Fitting a minibinder to a bacterial four-helix bundle protein

The surface covered by the binder was a mostly helical face of a bacterial four-helix bundle protein, with a strip of nonpolar side chains, two tryptophans at one end and several arginines along its border. A 91-residue minibinder lay against it through its second and third helices. All structures and binding effects described here were predicted by computation rather than measured.

The target sequence was: MGETPKTALLHQIRRSSRSVCANLAEAWRKRRYEAAFVAKLNDCEAEAAETQTWIEFSVKCGYLNVEIGRELYGTYNQILSGLVNMINHSESWLMKH

The starting binder was: MKKDDDDDDDEDELEEKLKRIEELFEKLLKKVEKKAKKKDDKHLDPFVRIIRSLLKVAVKIMLLSKDDEEDIEEIAEIIRSFLRSFKKSLK

The predicted pose of the binder on its target:
Amino acid sequence: MGETPKTALLHQIRRSSRSVCANLAEAWRKRRYEAAFVAKLNDCEAEAAETQTWIEFSVKCGYLNVEIGRELYGTYNQILSGLVNMINHSESWLMKH
Amino acid sequence: MKKDDDDDDDEDELEEKLKRIEELFEKLLKKVEKKAKKKDDKHLDPFVRIIRSLLKVAVKIMLLSKDDEEDIEEIAEIIRSFLRSFKKSLK
């Protein structure tokens, strides 16, 4: 009723960005089992990329300043790079006695 | 008596709330880093970098969405819960 396309798109950015955090927290608690750990990291990666998509749409629609959009997008690139590194070295993150 | 300043007061109040959340986050992250260094676990540094980047974007996203205070409280609770869980896993 009072929701605008800009507000809806910003809500999507907030939702997907929260999912990255939640999935990372869950992955951290699943470090006993490599497959479970990697699966949750893949979920983090998907949500980070989704957030970048919403940022891109927001910039193209004129709802988000280009410079702010670049900064957010670039920071998510750094997050994605770190997630890929953890996945590629997943065995070293596993919990031991 | 103080109603003349309400045009920017909500934004300033929100920004101060976000600054306090960011400061709490940094304090908790520094404690986690200190524990990680004492365990001499060099693989933990990339994980801490991811968390710092997530904090940066969370704060910026909260500032962009200043007209939805309920979502800001939800994001703060998720971050707080995440740091609590992370701190537990270092024991």

Each mutant was compared with its parent sequence, the best design up to that point. All swaps were in the binder.

The first mutant combined Phe47→Leu and Asp68→His. Phe47, in helix 2, lay against target Leu24, Trp28, Met86 and Trp93, while Asp68, in a loop, formed a salt bridge with target Arg14. With these swaps, the parent sequence was predicted to be roughly matched, and it stayed in place. Leu47 kept those neighbours except Leu24, and His68 found no stable partner, suggesting that neither the ring nor this salt bridge was essential.

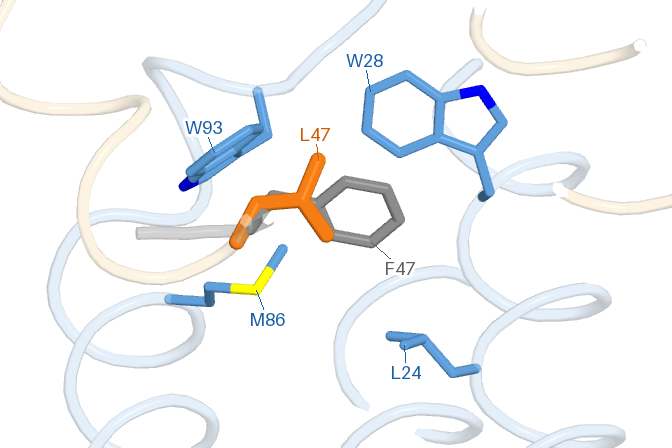
Phe47→Leu beside target Leu24, Trp28, Met86 and Trp93, with the old side chain gray, the new one orange and the target residues blue. Only one of the repeated predictions is pictured each time, with dashes for its possible hydrogen bonds; the text follows the consensus of the predictions, so the two can differ.

Phe47→Asp altered the same site, together with Glu74→Arg in helix 3, where the glutamate had paired with target Arg18. This mutant was likely a far poorer binder than the parent sequence. It could not be placed reliably on the target. Burying a carboxylate among nonpolar groups is costly, as is bringing like charges together, and either could have been responsible.

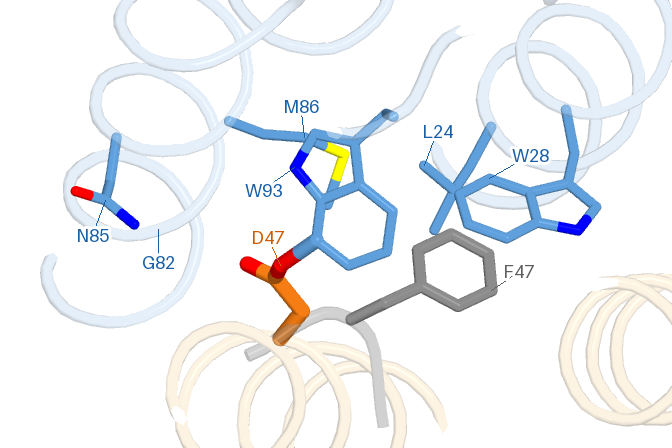
Phe47→Asp beside target Leu24, Trp28, Met86 and Trp93.

Phe47→Ile was then made alone, in the same nonpolar pocket. Binding was expected to be stronger, and the swap entered the parent sequence. Ile47 touched target Leu24, Met86 and Trp93 but no longer Trp28. Its branched shape may have suited the pocket, though the contacts alone did not explain the gain.

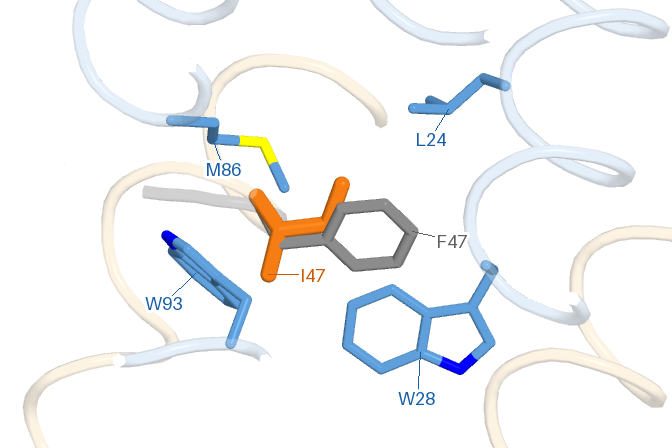
Phe47→Ile among target Leu24, Trp28, Met86 and Trp93.

Ile61→Arg replaced a helix 2 residue that rested on target Ile13 and Arg14. The swap was predicted to worsen binding greatly. No dependable complex emerged, probably because a long, positive side chain fitted badly between a nonpolar residue and another arginine.

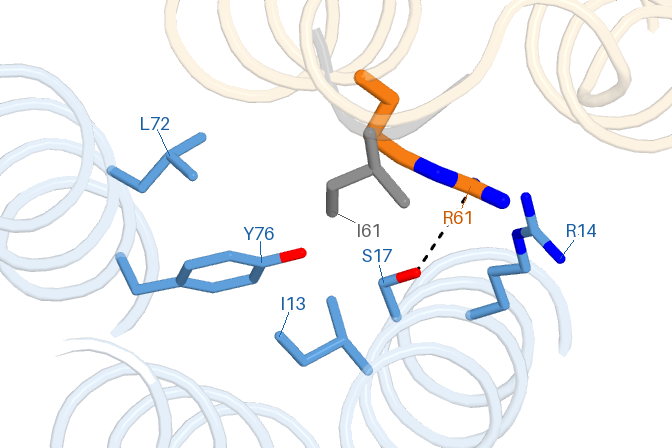
Ile61→Arg near target Ile13, Arg14 and Tyr76.

Ile50→His and Leu54→Val changed the middle of helix 2. Ile50 had covered target Gly82, Leu83 and Met86, and Leu54 had met target Val20, Cys21 and Ile79. According to the prediction, the mutant bound far worse than the parent sequence. Its position was uncertain, but a buried polar ring or a gap left by the shorter valine could have spoiled the packing.

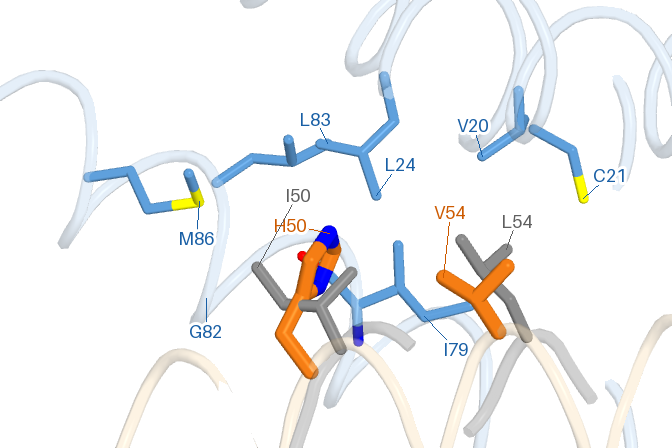
Ile50→His and Leu54→Val with target Val20, Cys21, Ile79, Leu83 and Met86.

Val57→Met lengthened a helix 2 side chain nestled among target Leu72, Thr75 and Tyr76. With this swap made, the parent sequence remained by far the better predicted binder. The mutant had no trustworthy binding mode. Since methionine is also nonpolar, the likely difficulty was size or shape.

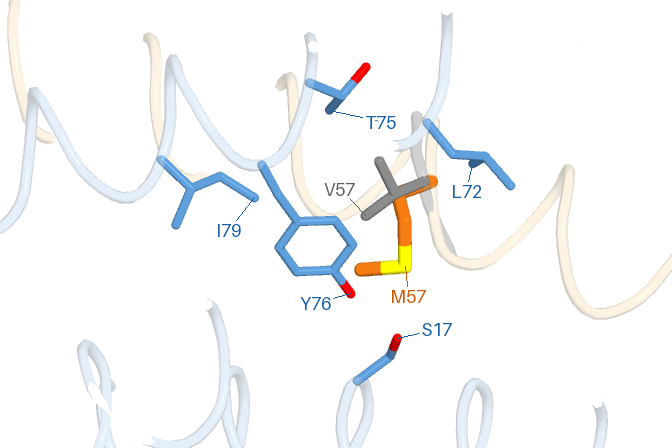
Val57→Met among target Leu72, Thr75 and Tyr76.

Ile51→Met was paired with Phe82→Lys. Ile51, in helix 2, only grazed target Leu24, whereas Phe82, in helix 3, lay on target Leu24 and Ala25. The result was likely a much poorer binder. No clear interface was modelled. Putting a charge on a nonpolar patch was a plausible cause, although the methionine could have contributed.

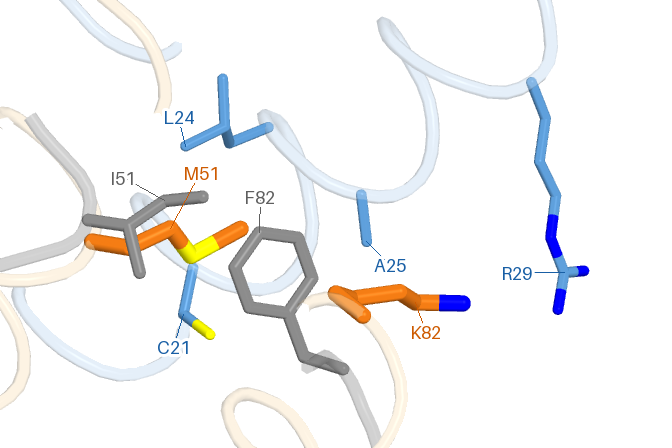
Phe82→Lys and Ile51→Met near target Cys21, Leu24, Ala25 and Arg29.

His43→Ile and Ile50→Asp replaced a helix 2 histidine that brushed target Trp93 and the isoleucine over target Gly82, Leu83 and Met86. Binding was expected to be far weaker than that of the parent sequence. The binder could not be positioned with confidence. As with histidine, position 50 may have rejected a polar group, though neither swap there was tested alone.

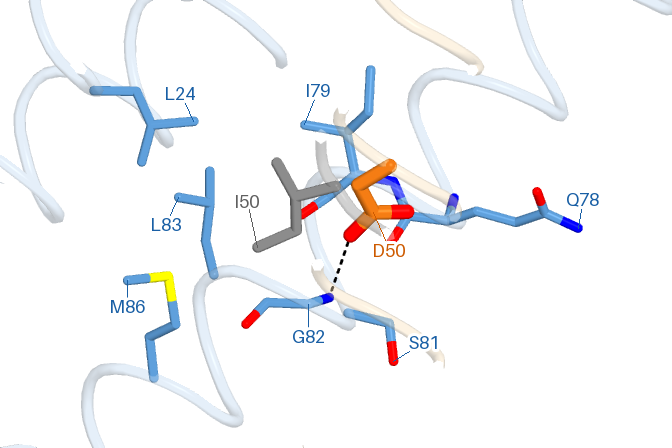
Ile50→Asp beside target Gly82, Leu83 and Met86.

Ser85→Asn changed a helix 3 residue that had no lasting target contact in the parent sequence. The swap left predicted binding about the same and was not kept. Asn85 just reached target Arg29, apparently too lightly to matter.

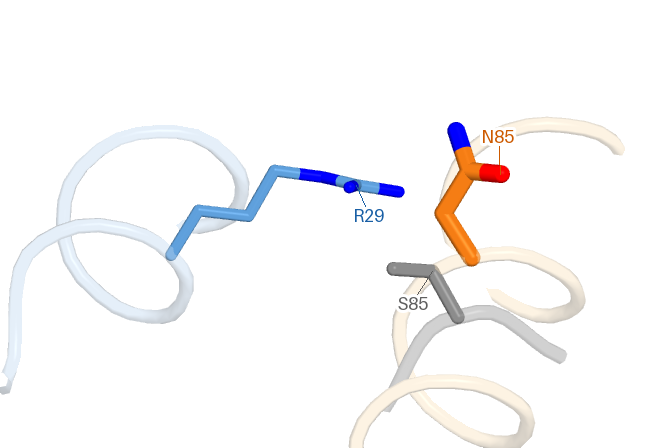
Ser85→Asn near target Arg29.

Leu44→Val and Lys60→Pro both fell in helix 2. Leu44 leaned on target Trp93, while Lys60 touched target Leu72 and formed a salt bridge with target Glu71. According to the prediction, the mutant bound much like the parent sequence, which was retained. Val44 only skimmed Trp93, and Pro60 kept Leu72 but lost Glu71. Both positions seemed tolerant, even though proline usually strains a helix.

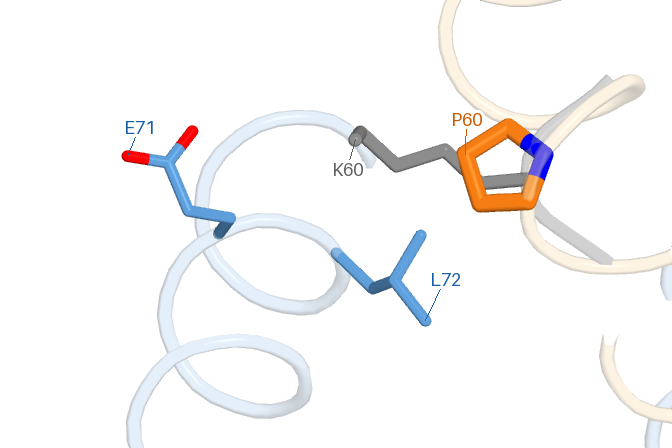
Lys60→Pro beside target Glu71 and Leu72.

Ser85→Asp and Phe86→Ile altered neighbours in helix 3, the unengaged serine and a ring lying on target Trp28. With these swaps, the parent sequence was predicted to be far outperformed, and both were carried forward. Asp85 formed a salt bridge with target Arg29, and Ile86 stayed on Trp28. Elsewhere, binder Met62, Leu64 and Glu74 gained packing against target Arg14, Leu10 and Arg18, respectively. The charge pair, which asparagine could not supply, probably helped, but its share could not be separated from that of Ile86.

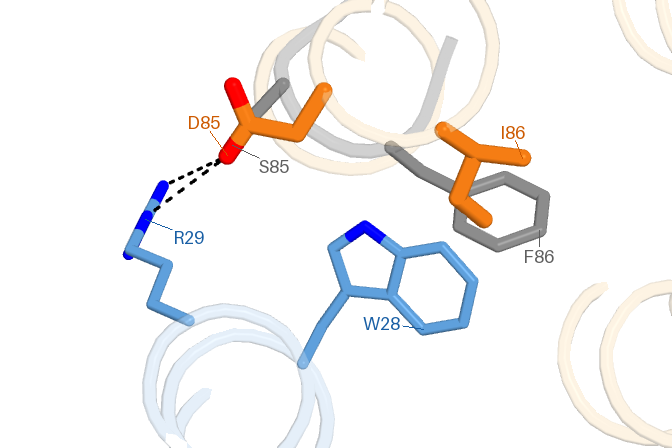
Phe86→Ile and Ser85→Asp with target Trp28 and Arg29.

Ile51→Ala and Met62→Ile changed helix 2, where Ile51 lightly touched target Leu24 and Met62 lay along target Arg14. This was likely a far poorer binder than the parent sequence. Neither new residue held a target contact, and binder His43 lost a hydrogen bond to the backbone of target Ser92. The shorter side chains may have left the interface underfilled.

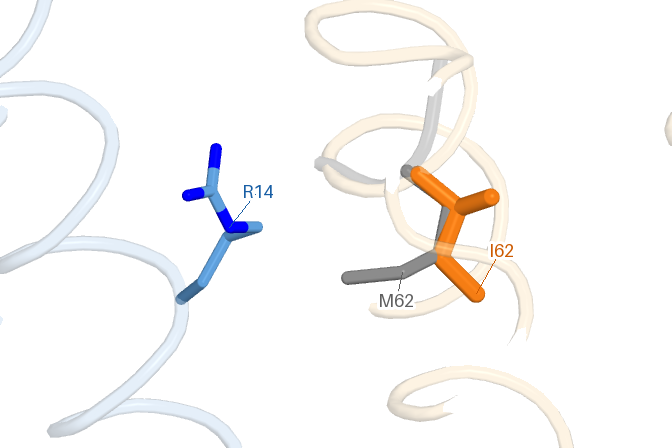
Met62→Ile near target Arg14.

His43→Asn and Ser65→Thr lay at opposite ends of helix 2. His43 touched target Trp93 and hydrogen-bonded to the backbone of target Ser92, while Ser65 grazed target Arg14. Binding was expected to be stronger, and both swaps joined the parent sequence. Asn43 kept only a faint contact with Trp93, but Thr65 settled against target Leu10 and Arg14, and binder Asp67 gained a salt bridge to that arginine. Gains around the threonine may have outweighed the losses elsewhere.

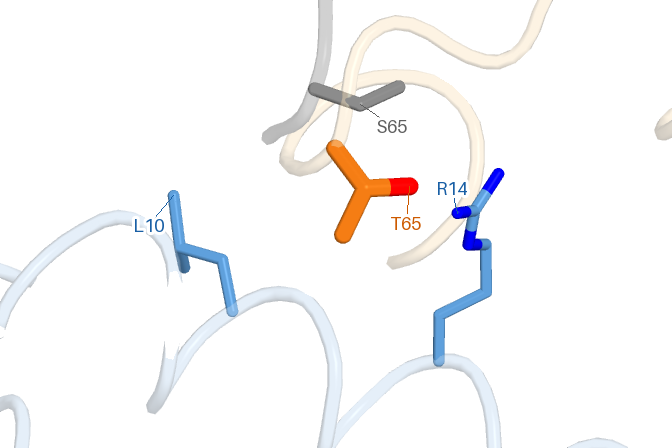
Ser65→Thr beside target Leu10 and Arg14.

Asp67→Lys reversed the loop charge paired with target Arg14, and Ile86→Val trimmed the residue on target Trp28. Together they were predicted to worsen binding sharply. Val86 still touched Trp28, whereas Lys67 brought its positive charge close to Arg14. Repulsion was the likelier explanation, though the smaller valine could also have cost something.

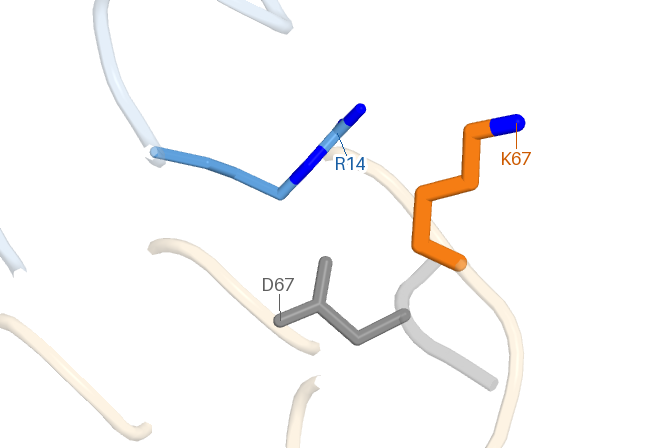
Asp67→Lys near target Arg14.

Val57→Tyr and Lys60→Asn replaced the valine among target Leu72, Thr75 and Tyr76 and the lysine paired with target Glu71. According to the prediction, the mutant bound far worse. Tyr57 reached target Ser17 but left Thr75, Asn60 made no salt bridge, and binder Ile50 and Thr65 lost their packing on target Met86 and Arg14. Because the proline mutant had tolerated losing that bridge, crowding at position 57 seemed the better explanation, as with methionine.

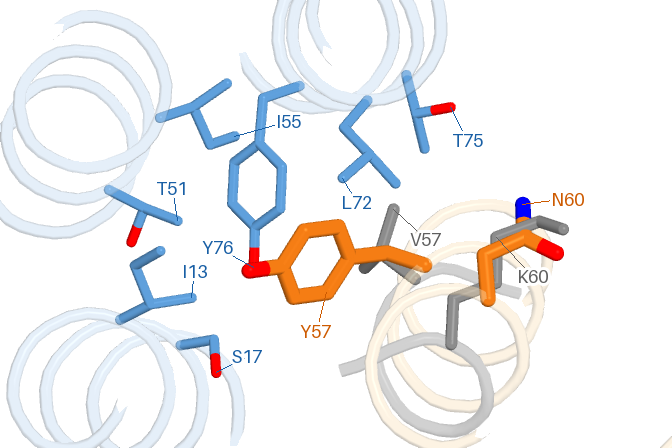
Val57→Tyr and Lys60→Asn near target Ser17, Leu72, Thr75 and Tyr76.

Ser53→Val changed a helix 2 residue against target Ile79, while Asp85→Glu lengthened the acid paired with target Arg29. With these swaps made, the parent sequence remained the better predicted binder. Val53 added a contact with target Thr75, but binder Val57 lost target Leu72, and Glu85 touched Arg29 without a salt bridge. Either disturbed packing or poorer charge geometry could have accounted for the decline.

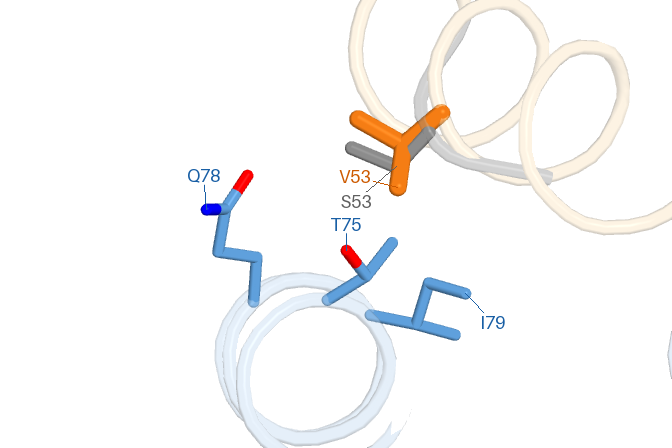
Ser53→Val beside target Thr75, Gln78 and Ile79.

Asp67→Gly removed the loop side chain paired with target Arg14, and Ile75→Val shortened a helix 3 residue on target Arg18 and Cys21. This was likely a better binder, and it became the parent sequence. Gly67 only brushed Arg14, and Val75 kept just Arg18, but binder Ile61 and Met62 regained packing on Arg14, and binder Leu64 met target Ile68. A more flexible loop may have let helix 2 settle, although the swaps were not separated.

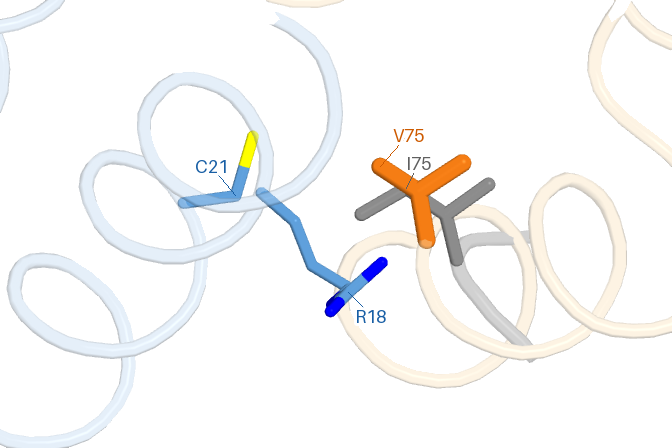
Ile75→Val beside target Arg18 and Cys21.

Asp40→Lys, in a loop, and Arg80→Met, in helix 3, replaced residues with no persistent target contact. Binding was expected to be on par with that of the parent sequence, which was retained. Neither new side chain engaged the target, and the loss of a salt bridge between binder Asp71 and target Arg18 apparently mattered little.

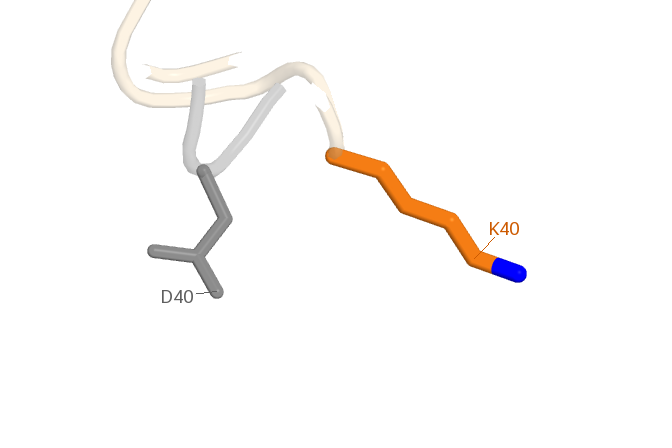
Asp40→Lys, with the old binder overlaid on the new pose and no target residue near enough to draw.

The best design therefore carried Phe47→Ile, Ser85→Asp, Phe86→Ile, His43→Asn, Ser65→Thr, Asp67→Gly and Ile75→Val. It was predicted to bind far better than the starting binder, through a confidently modelled interface.

Its sequence was: MKKDDDDDDDEDELEEKLKRIEELFEKLLKKVEKKAKKKDDKNLDPIVRIIRSLLKVAVKIMLLTKGDEEDIEEVAEIIRSFLRDIKKSLK

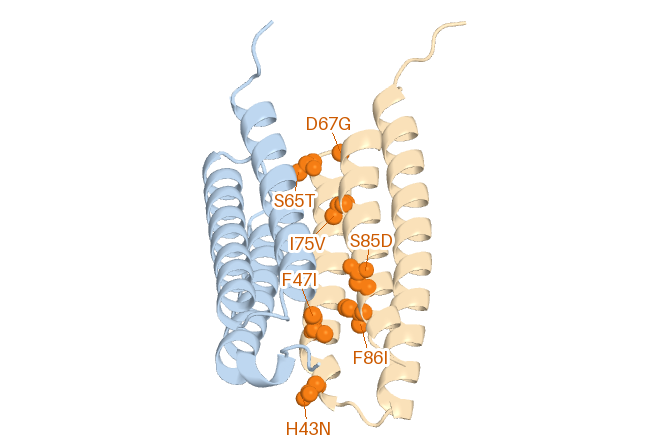
The final complex, with the target pale blue, the binder pale orange and the side chains that differ from the start as orange spheres.

Overall, the predictions favored a closely fitted nonpolar ridge on binder helix 2. It placed Ile47 against target Trp28, Met86 and Trp93, Ile50 over target Gly82 and Leu83, Leu54 on target Val20 and Ile79, a compact Val57 beside target Tyr76, and Ile61, Met62 and Thr65 around target Arg14. On binder helix 3, they favored nonpolar Phe82 and Ile86 near target Trp28, with acids facing the target's arginines: Asp71 and Glu74 toward Arg14 and Arg18, and the short Asp85 toward Arg29.

The predictions disfavored extra bulk at binder position 57 and arginine at 61. On the less direct evidence of paired swaps, they also disfavored polar or charged groups at 47, 50 and 82, shorter side chains at 51, 54 and 62, and positive charges at 67 and 74. Binder positions 40, 44, 60, 68 and 80 appeared to allow more freedom.